Substitutions in a minibinder against a MerR family regulator

The target was a MerR family DNA-binding transcriptional regulator from Cellulosimicrobium.

Target sequence: MLRTSDVARATGWSVQQVRDLEALGVLPPAGRSPNGYRTFGDEHVLALRAYRGLATAVGPVVARAVLRDVRTLPLPDAAARVGALH

Starting binder: MTILRFRFPKSRYKSSSVESVQVSKNAYVEKLSDGRYQLVIKDKGKAIELSPEPVEYLLRQLLILSLAGELDRVRRITARDEGDYVEIEIELED

In silico complex, binder last:
């Protein structure tokens, strides 16, 4: 498990960007340590890498929406959302 | 070799009725006649068997991996029953 600063460093994002993306639902919800700080894992690292590539290709607004949709839509709709980008 | 590890609580499992899901231009997941799923990567002639449950969480991670441009690196996917959760490992070739 990683703290916010560790995942930010590993993915090349600022701590504030990681927090903002988590709050916007682009990332899965962070876990909490016993003493209350946010914890992150490979699902967050993967989502942050996907966001970087996607935001470069289609812009940050669309990239955030796509990643939220992939997490939240019914699976056939999520797959169609990804397919529409190609 | 890179290994991604995901943990999914069994309390959040939902059954899936998905028959086939395109996860990238060159890859899809399909349901086999016996209820199992497999990931087919067309460019490599590769088929990777998946656990029949909980396949939905895995499929969402594969879609995100496709968005990251890394799906064609998948070498192996394994899942282990850890009691209250399933641990999924995705091995990516360099």
């Amino acid at each position: 498990m990683l703290r916010t600063s560790d995942v930010a460093r590993a993915t090349g994002w600022s701590v504030q960007q990681v927090r903002d993306l988590e709050a916007l639902g682009v990332l899965p919800p962070a876990g909490r340590s016993p003493n209350g700080y946010r914890t992150f894992g490979d699902e967050h690292v993967l989502a942050l890498r996907a966001y970087r590539g996607l935001a470069t290709a289609v812009g940050p607004v669309v990239a955030r929406a796509v990643l939220r949709d992939v997490r939240t839509l019914p699976l056939p709709d999520a797959a169609a959302r990804v397919g529409a980008l190609h | 070799m890179t290994i991604l590890r995901f943990r999914f609580p069994k309390s959040r499992y939902k059954s899936s009725s998905v028959e086939s899901v395109q996860v990238s231009k060159n890859a899809y997941v399909e349901k086999l006649s016996d209820g199992r799923y497999q990931l087919v990567i067309k460019d490599k002639g590769k088929a990777i068997e998946l656990s029949p449950e909980p396949v939905e969480y895995l499929l969402r991670q594969l879609l995100i991996l496709s968005l990251a441009g890394e799906l064609d690196r998948v070498r192996r996917i394994t899942a282990r029953d850890e009691g209250d959760y399933v641990e999924i490992e995705i091995e990516l070739e360099d």

All structures and binding effects here were computed rather than measured, and they may be mistaken.

Step 1. L4E+F6Y+L63K+A68R replaced the binder's strand residues L4 and F6, both against target D42, and helix residues L63, among target V70, A78, A79 and V82, and A68, against target A50. The variant was predicted to be a far weaker hit than the starting design. No reliable complex emerged, plausibly because charges had entered nonpolar contacts.

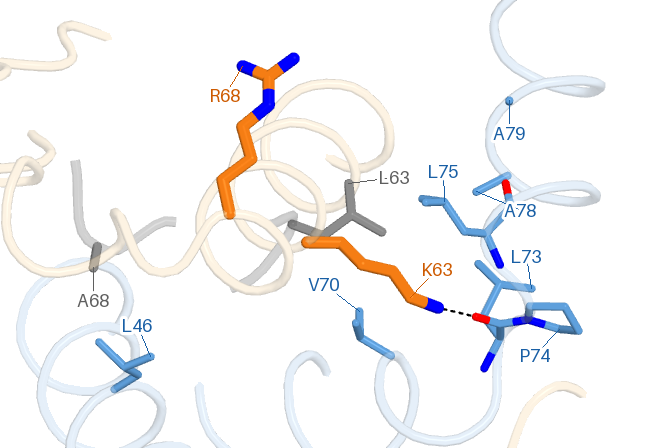
L63K and A68R near target L46, V70, A78 and A79, with old side chains gray, new ones orange and target residues blue. In every panel, a dashed line is a polar contact in that particular model; the text counts only contacts that most of the models share.

Step 2. L59M+Q61M+L65I+L67F altered the binder helix, where L59 touched target L75, Q61 and L65 lay by target L46, and L67 met target L54, V66 and V82. Next to the starting design, it was predicted to bind much worse. F67 additionally reached target A50 and L85, but binder L63 lost target A78 and A79, so the ring may have wedged the surfaces apart.

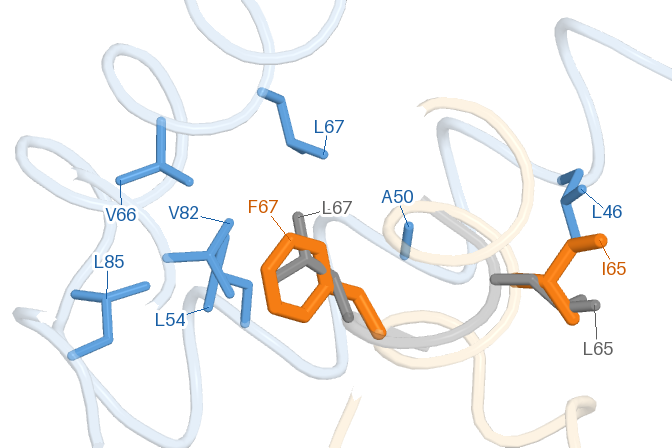
L67F and L65I with target L46, L54, V66 and V82.

Step 3. F6R+V21L+Q61F+L67F changed binder L67 again, along with F6, which rested on target D42, E43 and L46, and the marginal contacts V21 and Q61. Predicted binding suffered badly. With no credible pose, the cause could not be localized.

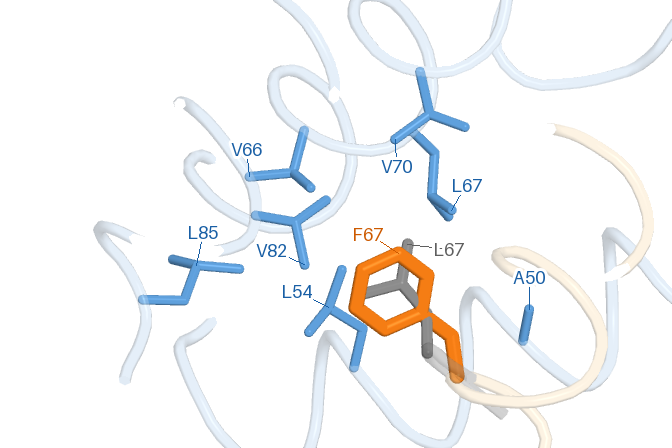
L67F amid target A50, L54, V66 and V82.

Step 4. V18I+I64L changed a binder loop residue against target L75 and a helix residue against target L46 and V70. Predicted binding moved upward, making this the best design so far. I18 only grazed target L75, whereas L64 added target A47 and A50. Binder L67 traded target V66 for A50, and binder A68 gained target R49. Broader helix packing may have helped, though neither substitution was tested alone.

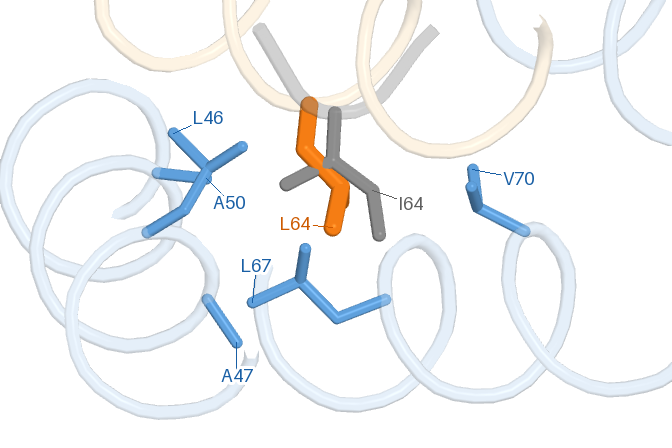
I64L with target L46, A47, A50 and V70.

Step 5. F6Y+Y57R altered both binder aromatics that touched target E43, Y57 through a hydrogen bond. This was a far weaker predicted hit than the best design so far. Y6 lost target L46, and R57 found no lasting partner despite its complementary charge. Binder L64 and L67 also left target A50, suggesting the aromatics helped seat the helix.

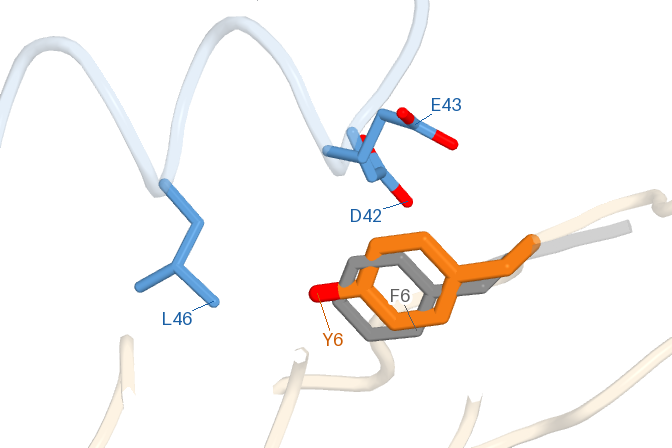
F6Y beside target D42, E43 and L46.

Step 6. F6L+Q61R+L64V+E70D shortened binder F6 and L64, both against target L46, and E70, salt-bridged to target R49, and replaced Q61, which skimmed target E43. Against the best design so far, it was expected to bind worse. D70 kept the bridge and R61 formed another with target E43, but L6 lost target L46 and V64 retained nothing else. The added charge pair apparently could not repay the lost packing.

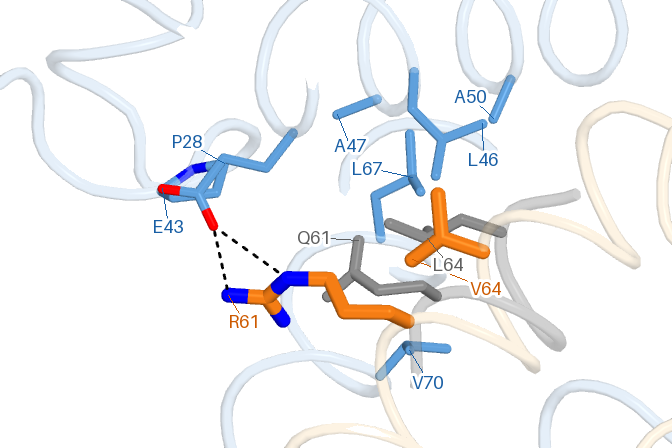
L64V and Q61R with target E43, L46, A50 and V70.

Step 7. V21I+P52N+L64I+A79K changed binder V21, which brushed target A79, restored isoleucine at 64 in the helix, and replaced binder P52 and A79, neither in steady contact. Modelled binding improved, and this became the best design so far. I21 settled against target L75 and A79, and binder I18 reached target P76. I64 gave up target A47 and A50, while N52 and K79 stayed off the interface. Fuller coverage around target L75 was a likely, though unisolated, cause.

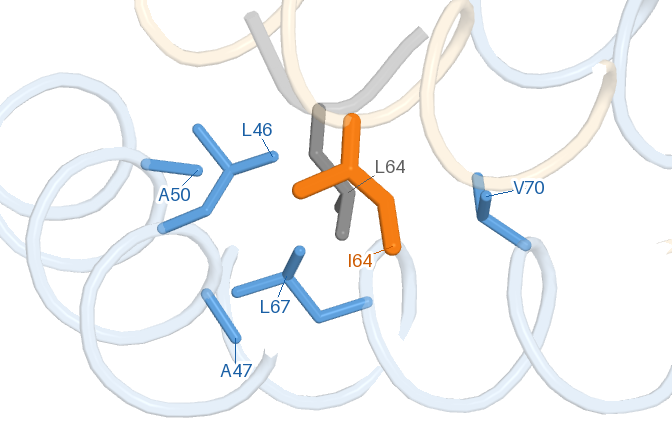
L64I with target L46, A47, A50 and V70.

Step 8. L4N+F6N+I64L+A68T put polar groups at binder L4 and F6, beside target D42, and A68, beside target A50, and returned leucine to 64. The predicted direction was downward. The asparagines hydrogen-bonded to the backbone of target D42 and E43, and T68 added target R49. However, N6 missed target L46 and binder Y57 lost its bond to target E43. The new bonds seemed a poor exchange.

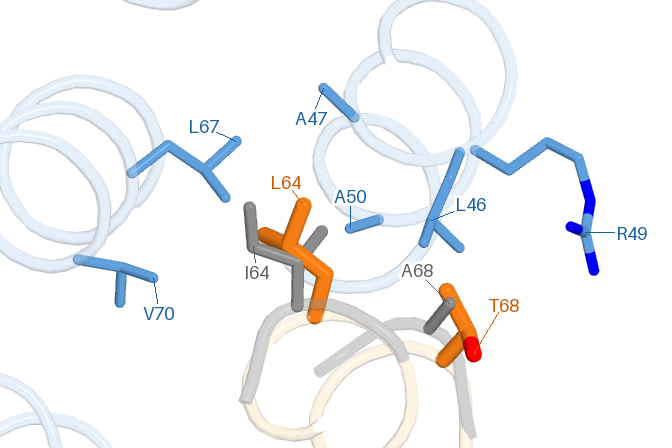
I64L and A68T with target L46, A47, R49 and A50.

Step 9. R5Y+I64M changed binder R5, whose backbone hydrogen-bonded to target D42, and I64, against target L46 and V70. The predicted hit was comparable to the best design so far, which was retained. Y5 preserved the bond, and M64 added target A47 and L67, while binder E56 lost target L75. Extra reach at 64 brought no evident benefit.

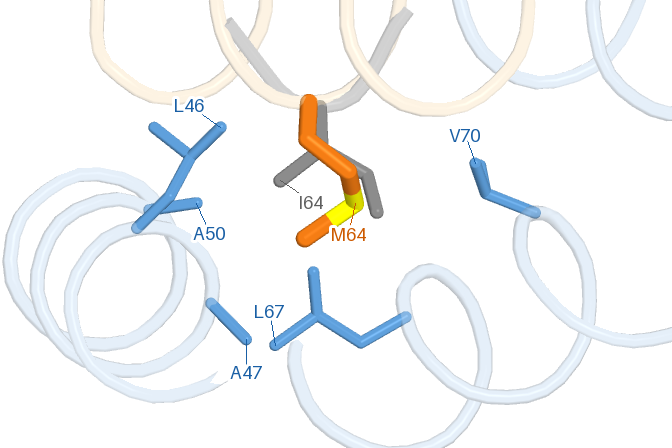
I64M with target L46, A47, L67 and V70.

Step 10. R5M+L92I revisited binder R5 and changed L92, a strand residue that grazed target R49. It was predicted to bind as well as the best design so far, and was not carried forward. I92 had no stable contact, and M5 kept the bond to target D42, as expected of an interaction made through the backbone.

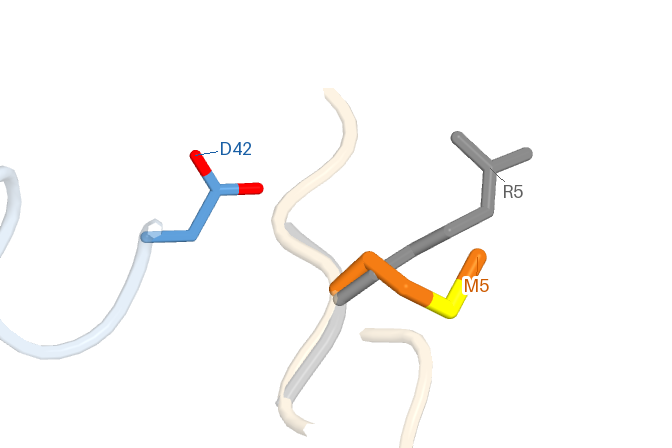
R5M beside target D42.

Step 11. R60Q+L63K+I64L+L65W changed three nonpolar contacts on the binder helix, plus R60, which hydrogen-bonded to the backbone of target V70 and L73 and lay along target R71 and L75. Predicted binding suffered severely. No dependable pose remained. As in step 1, burying lysine at 63 was one plausible cause.

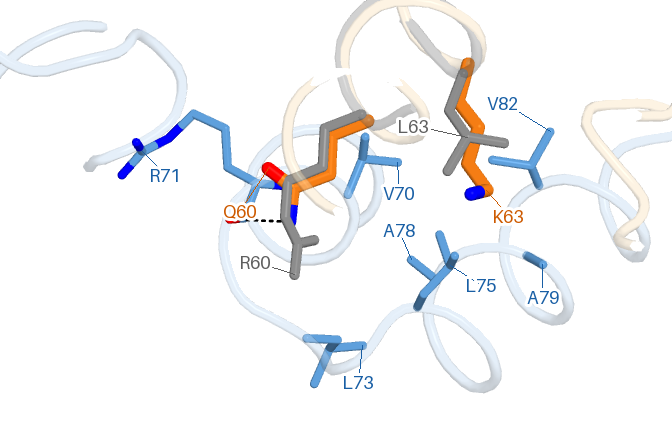
R60Q and L63K with target V70, L73, A78 and V82.

Step 12. R60V+L63H replaced those same binder residues, both of which touched target V70. Computed binding went sharply downward. The binder shifted: V60 took over target A78 and A79, H63 moved along to hydrogen-bond with target H86, and binder R5 and F6 left target D42. The original pair probably fixed the helix's register.

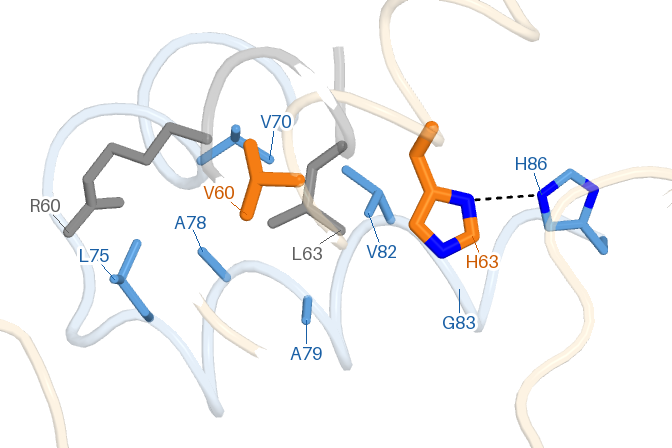
R60V and L63H with target V70, A78, V82 and H86.

Step 13. E56T+L63E+S66N+A68K changed binder E56, against target L75, S66, just touching target V82, and the nonpolar contacts L63 and A68. The result was a far weaker predicted hit than the best design so far. Its placement was uncertain, consistent with a carboxylate at 63 being costly to bury.

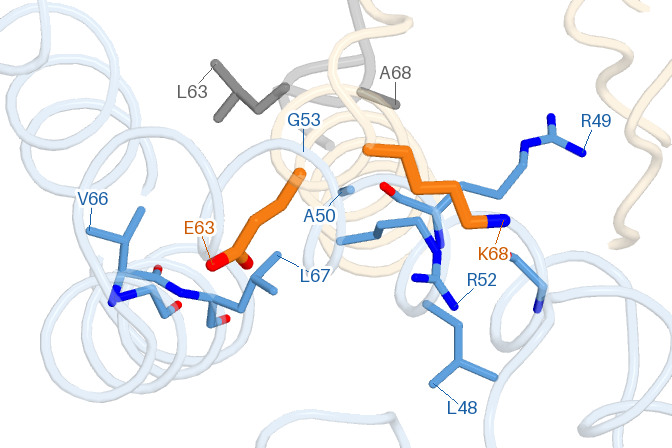
L63E and A68K, overlaid on the earlier design's pose, with target R49, A50, V66 and L67.

Step 14. L4K+L67A replaced binder L4, against target D42, and L67, against target L54, V66 and V82. Next to the best design so far, it was modelled to bind much worse. A67 kept only target V82, and K4 sat near the like-charged target R49, which lost its salt bridge to binder E70. Both a cavity and repulsion probably contributed.

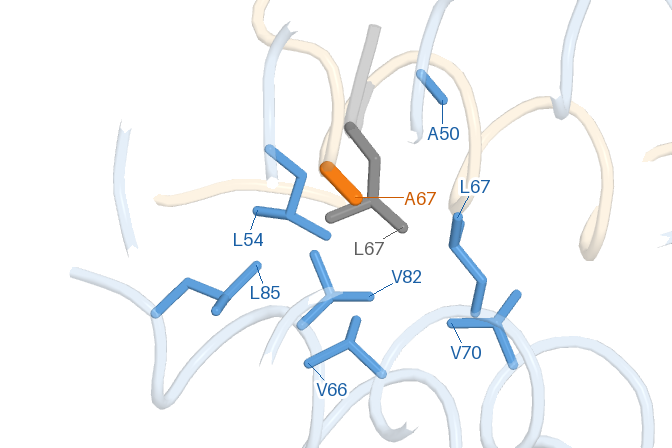
L67A with target L54, V66 and V82.

Step 15. E56W+Q61R+I64M+E70W changed binder E56, Q61 and I64 on the helix, facing target L75, E43 and L46 respectively, and E70, the partner of target R49. Predicted binding suffered greatly. W70 lay against target L46 and R49 without pairing the charge, and W56 scarcely met target L75. R61 bridged to target E43, but binder Y57 lost its bond there. Since M64 had been tolerated in step 9, the other substitutions were likelier causes.

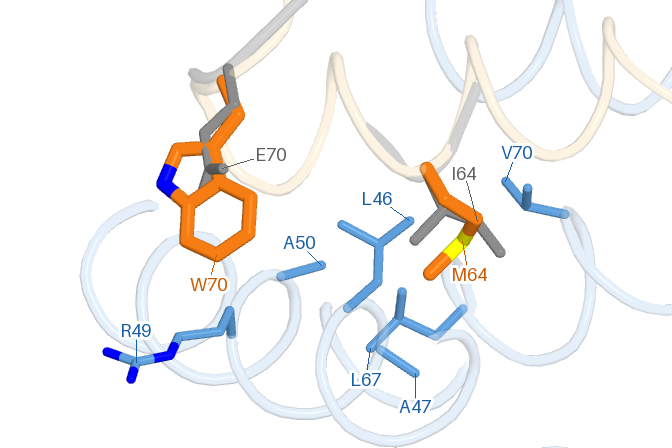
I64M and E70W with target L46, R49 and V70.

Step 16. F6L+R60E changed the binder's ring against target L46 and its arginine bonded to the target backbone. Predicted binding moved downward. L6 again fell short of target L46, and E60 only skimmed target V70, R71 and L75. Glutamate cannot donate hydrogen bonds to backbone carbonyls, which likely explained part of the loss.

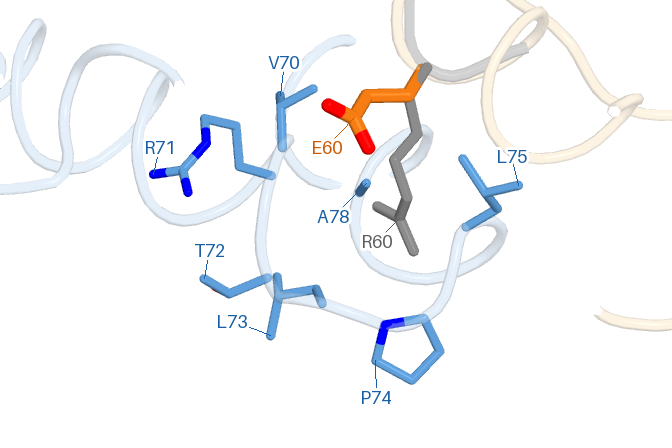
R60E with target V70, R71, L73 and L75.

Step 17. I41L+L63I+A68R+D81E changed binder I41 and D81, both off the interface, L63, among target V70, A78, A79 and V82, and A68, against target A50. This was a far weaker predicted hit than the best design so far. I63 kept all those partners. R68 hydrogen-bonded to the backbone of target R49, but binder E70 lost its bridge to that residue. Crowding there was possible, although the contacts did not fully explain so large a drop.

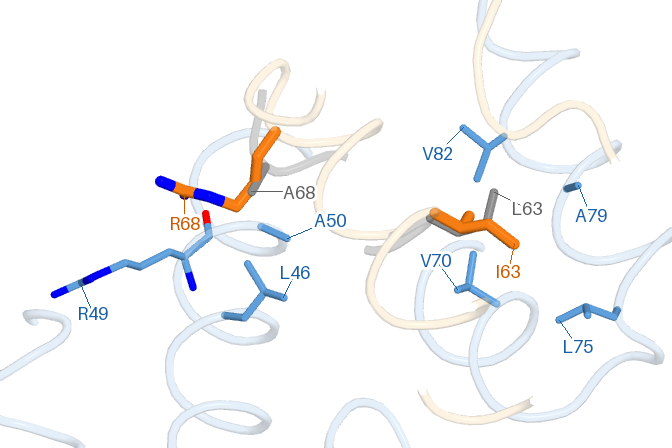
L63I and A68R with target R49, A50, V70 and V82.

Step 18. I18L+K25N+R60L+S66F changed binder I18, against target L75 and P76, the backbone-bonding R60, and K25 and S66, which grazed target H86 and V82 respectively. It was expected to bind worse than the best design so far. F66 leaned on target V82, but L18 barely reached target P76, and L60 kept only target V70, without hydrogen bonds. Loosening around target L75 probably outweighed the gain.

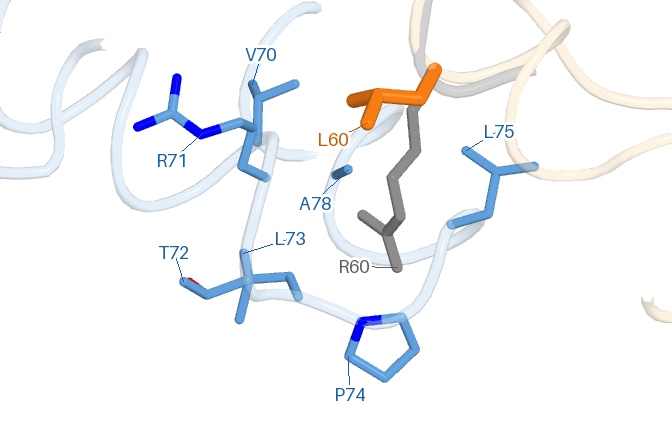
R60L with target V70, R71, L73 and L75.

Step 19. L4N+S16R changed binder L4, against target D42, and S16, a loop residue brushing target L75. Predicted binding suffered. N4 only glanced off target D42 and R49, R16 found no steady partner, and binder I18 lost target P76. Even these peripheral contacts seemed to matter.

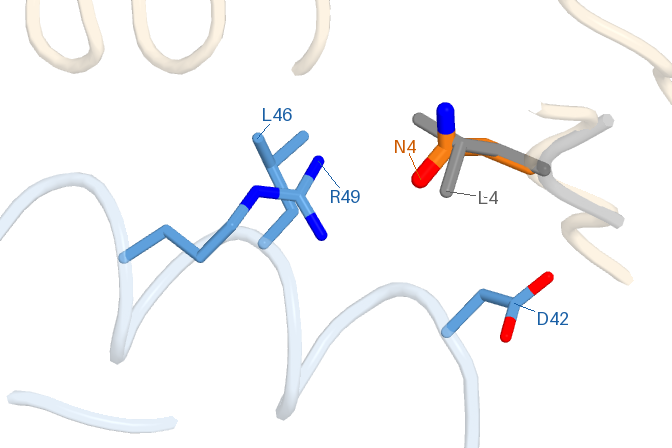
L4N with target D42, L46 and R49.

The best design overall came from step 7, and differed from the start by V18I+V21I+P52N+A79K. It had a confidently modelled interface and better predicted binding.

Final binder: MTILRFRFPKSRYKSSSIESIQVSKNAYVEKLSDGRYQLVIKDKGKAIELSNEPVEYLLRQLLILSLAGELDRVRRITKRDEGDYVEIEIELED

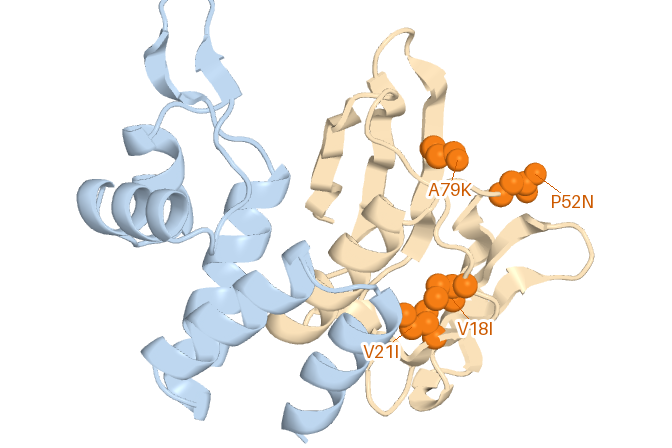
The final complex, with the target pale blue, the binder pale orange and side chains that differ from the start as orange spheres.

Although substitutions always came in groups, the predictions favored a consistent pattern. The binder helix carried the interface, with L63 against target V70, A78, A79 and V82, L67 against target L54, V66 and V82, and a small A68 against target A50. Binder position 64, facing target L46 and V70, accepted isoleucine, leucine or methionine. Isoleucines at binder 18 and 21 accompanied the gains and covered target L75, P76 and A79.

Around that core, the predictions favored binder R60 bonding to the target backbone, Y57 to target E43, and an acid at 70 to target R49. On the binder's first strand, they preferred leucine at 4 and phenylalanine at 6, which reached target L46, while position 5 tolerated different side chains. They disfavored charged or polar residues at binder 4, 6, 63 and 68, a ring or an alanine at 67, and new polar contacts bought at the expense of existing packing.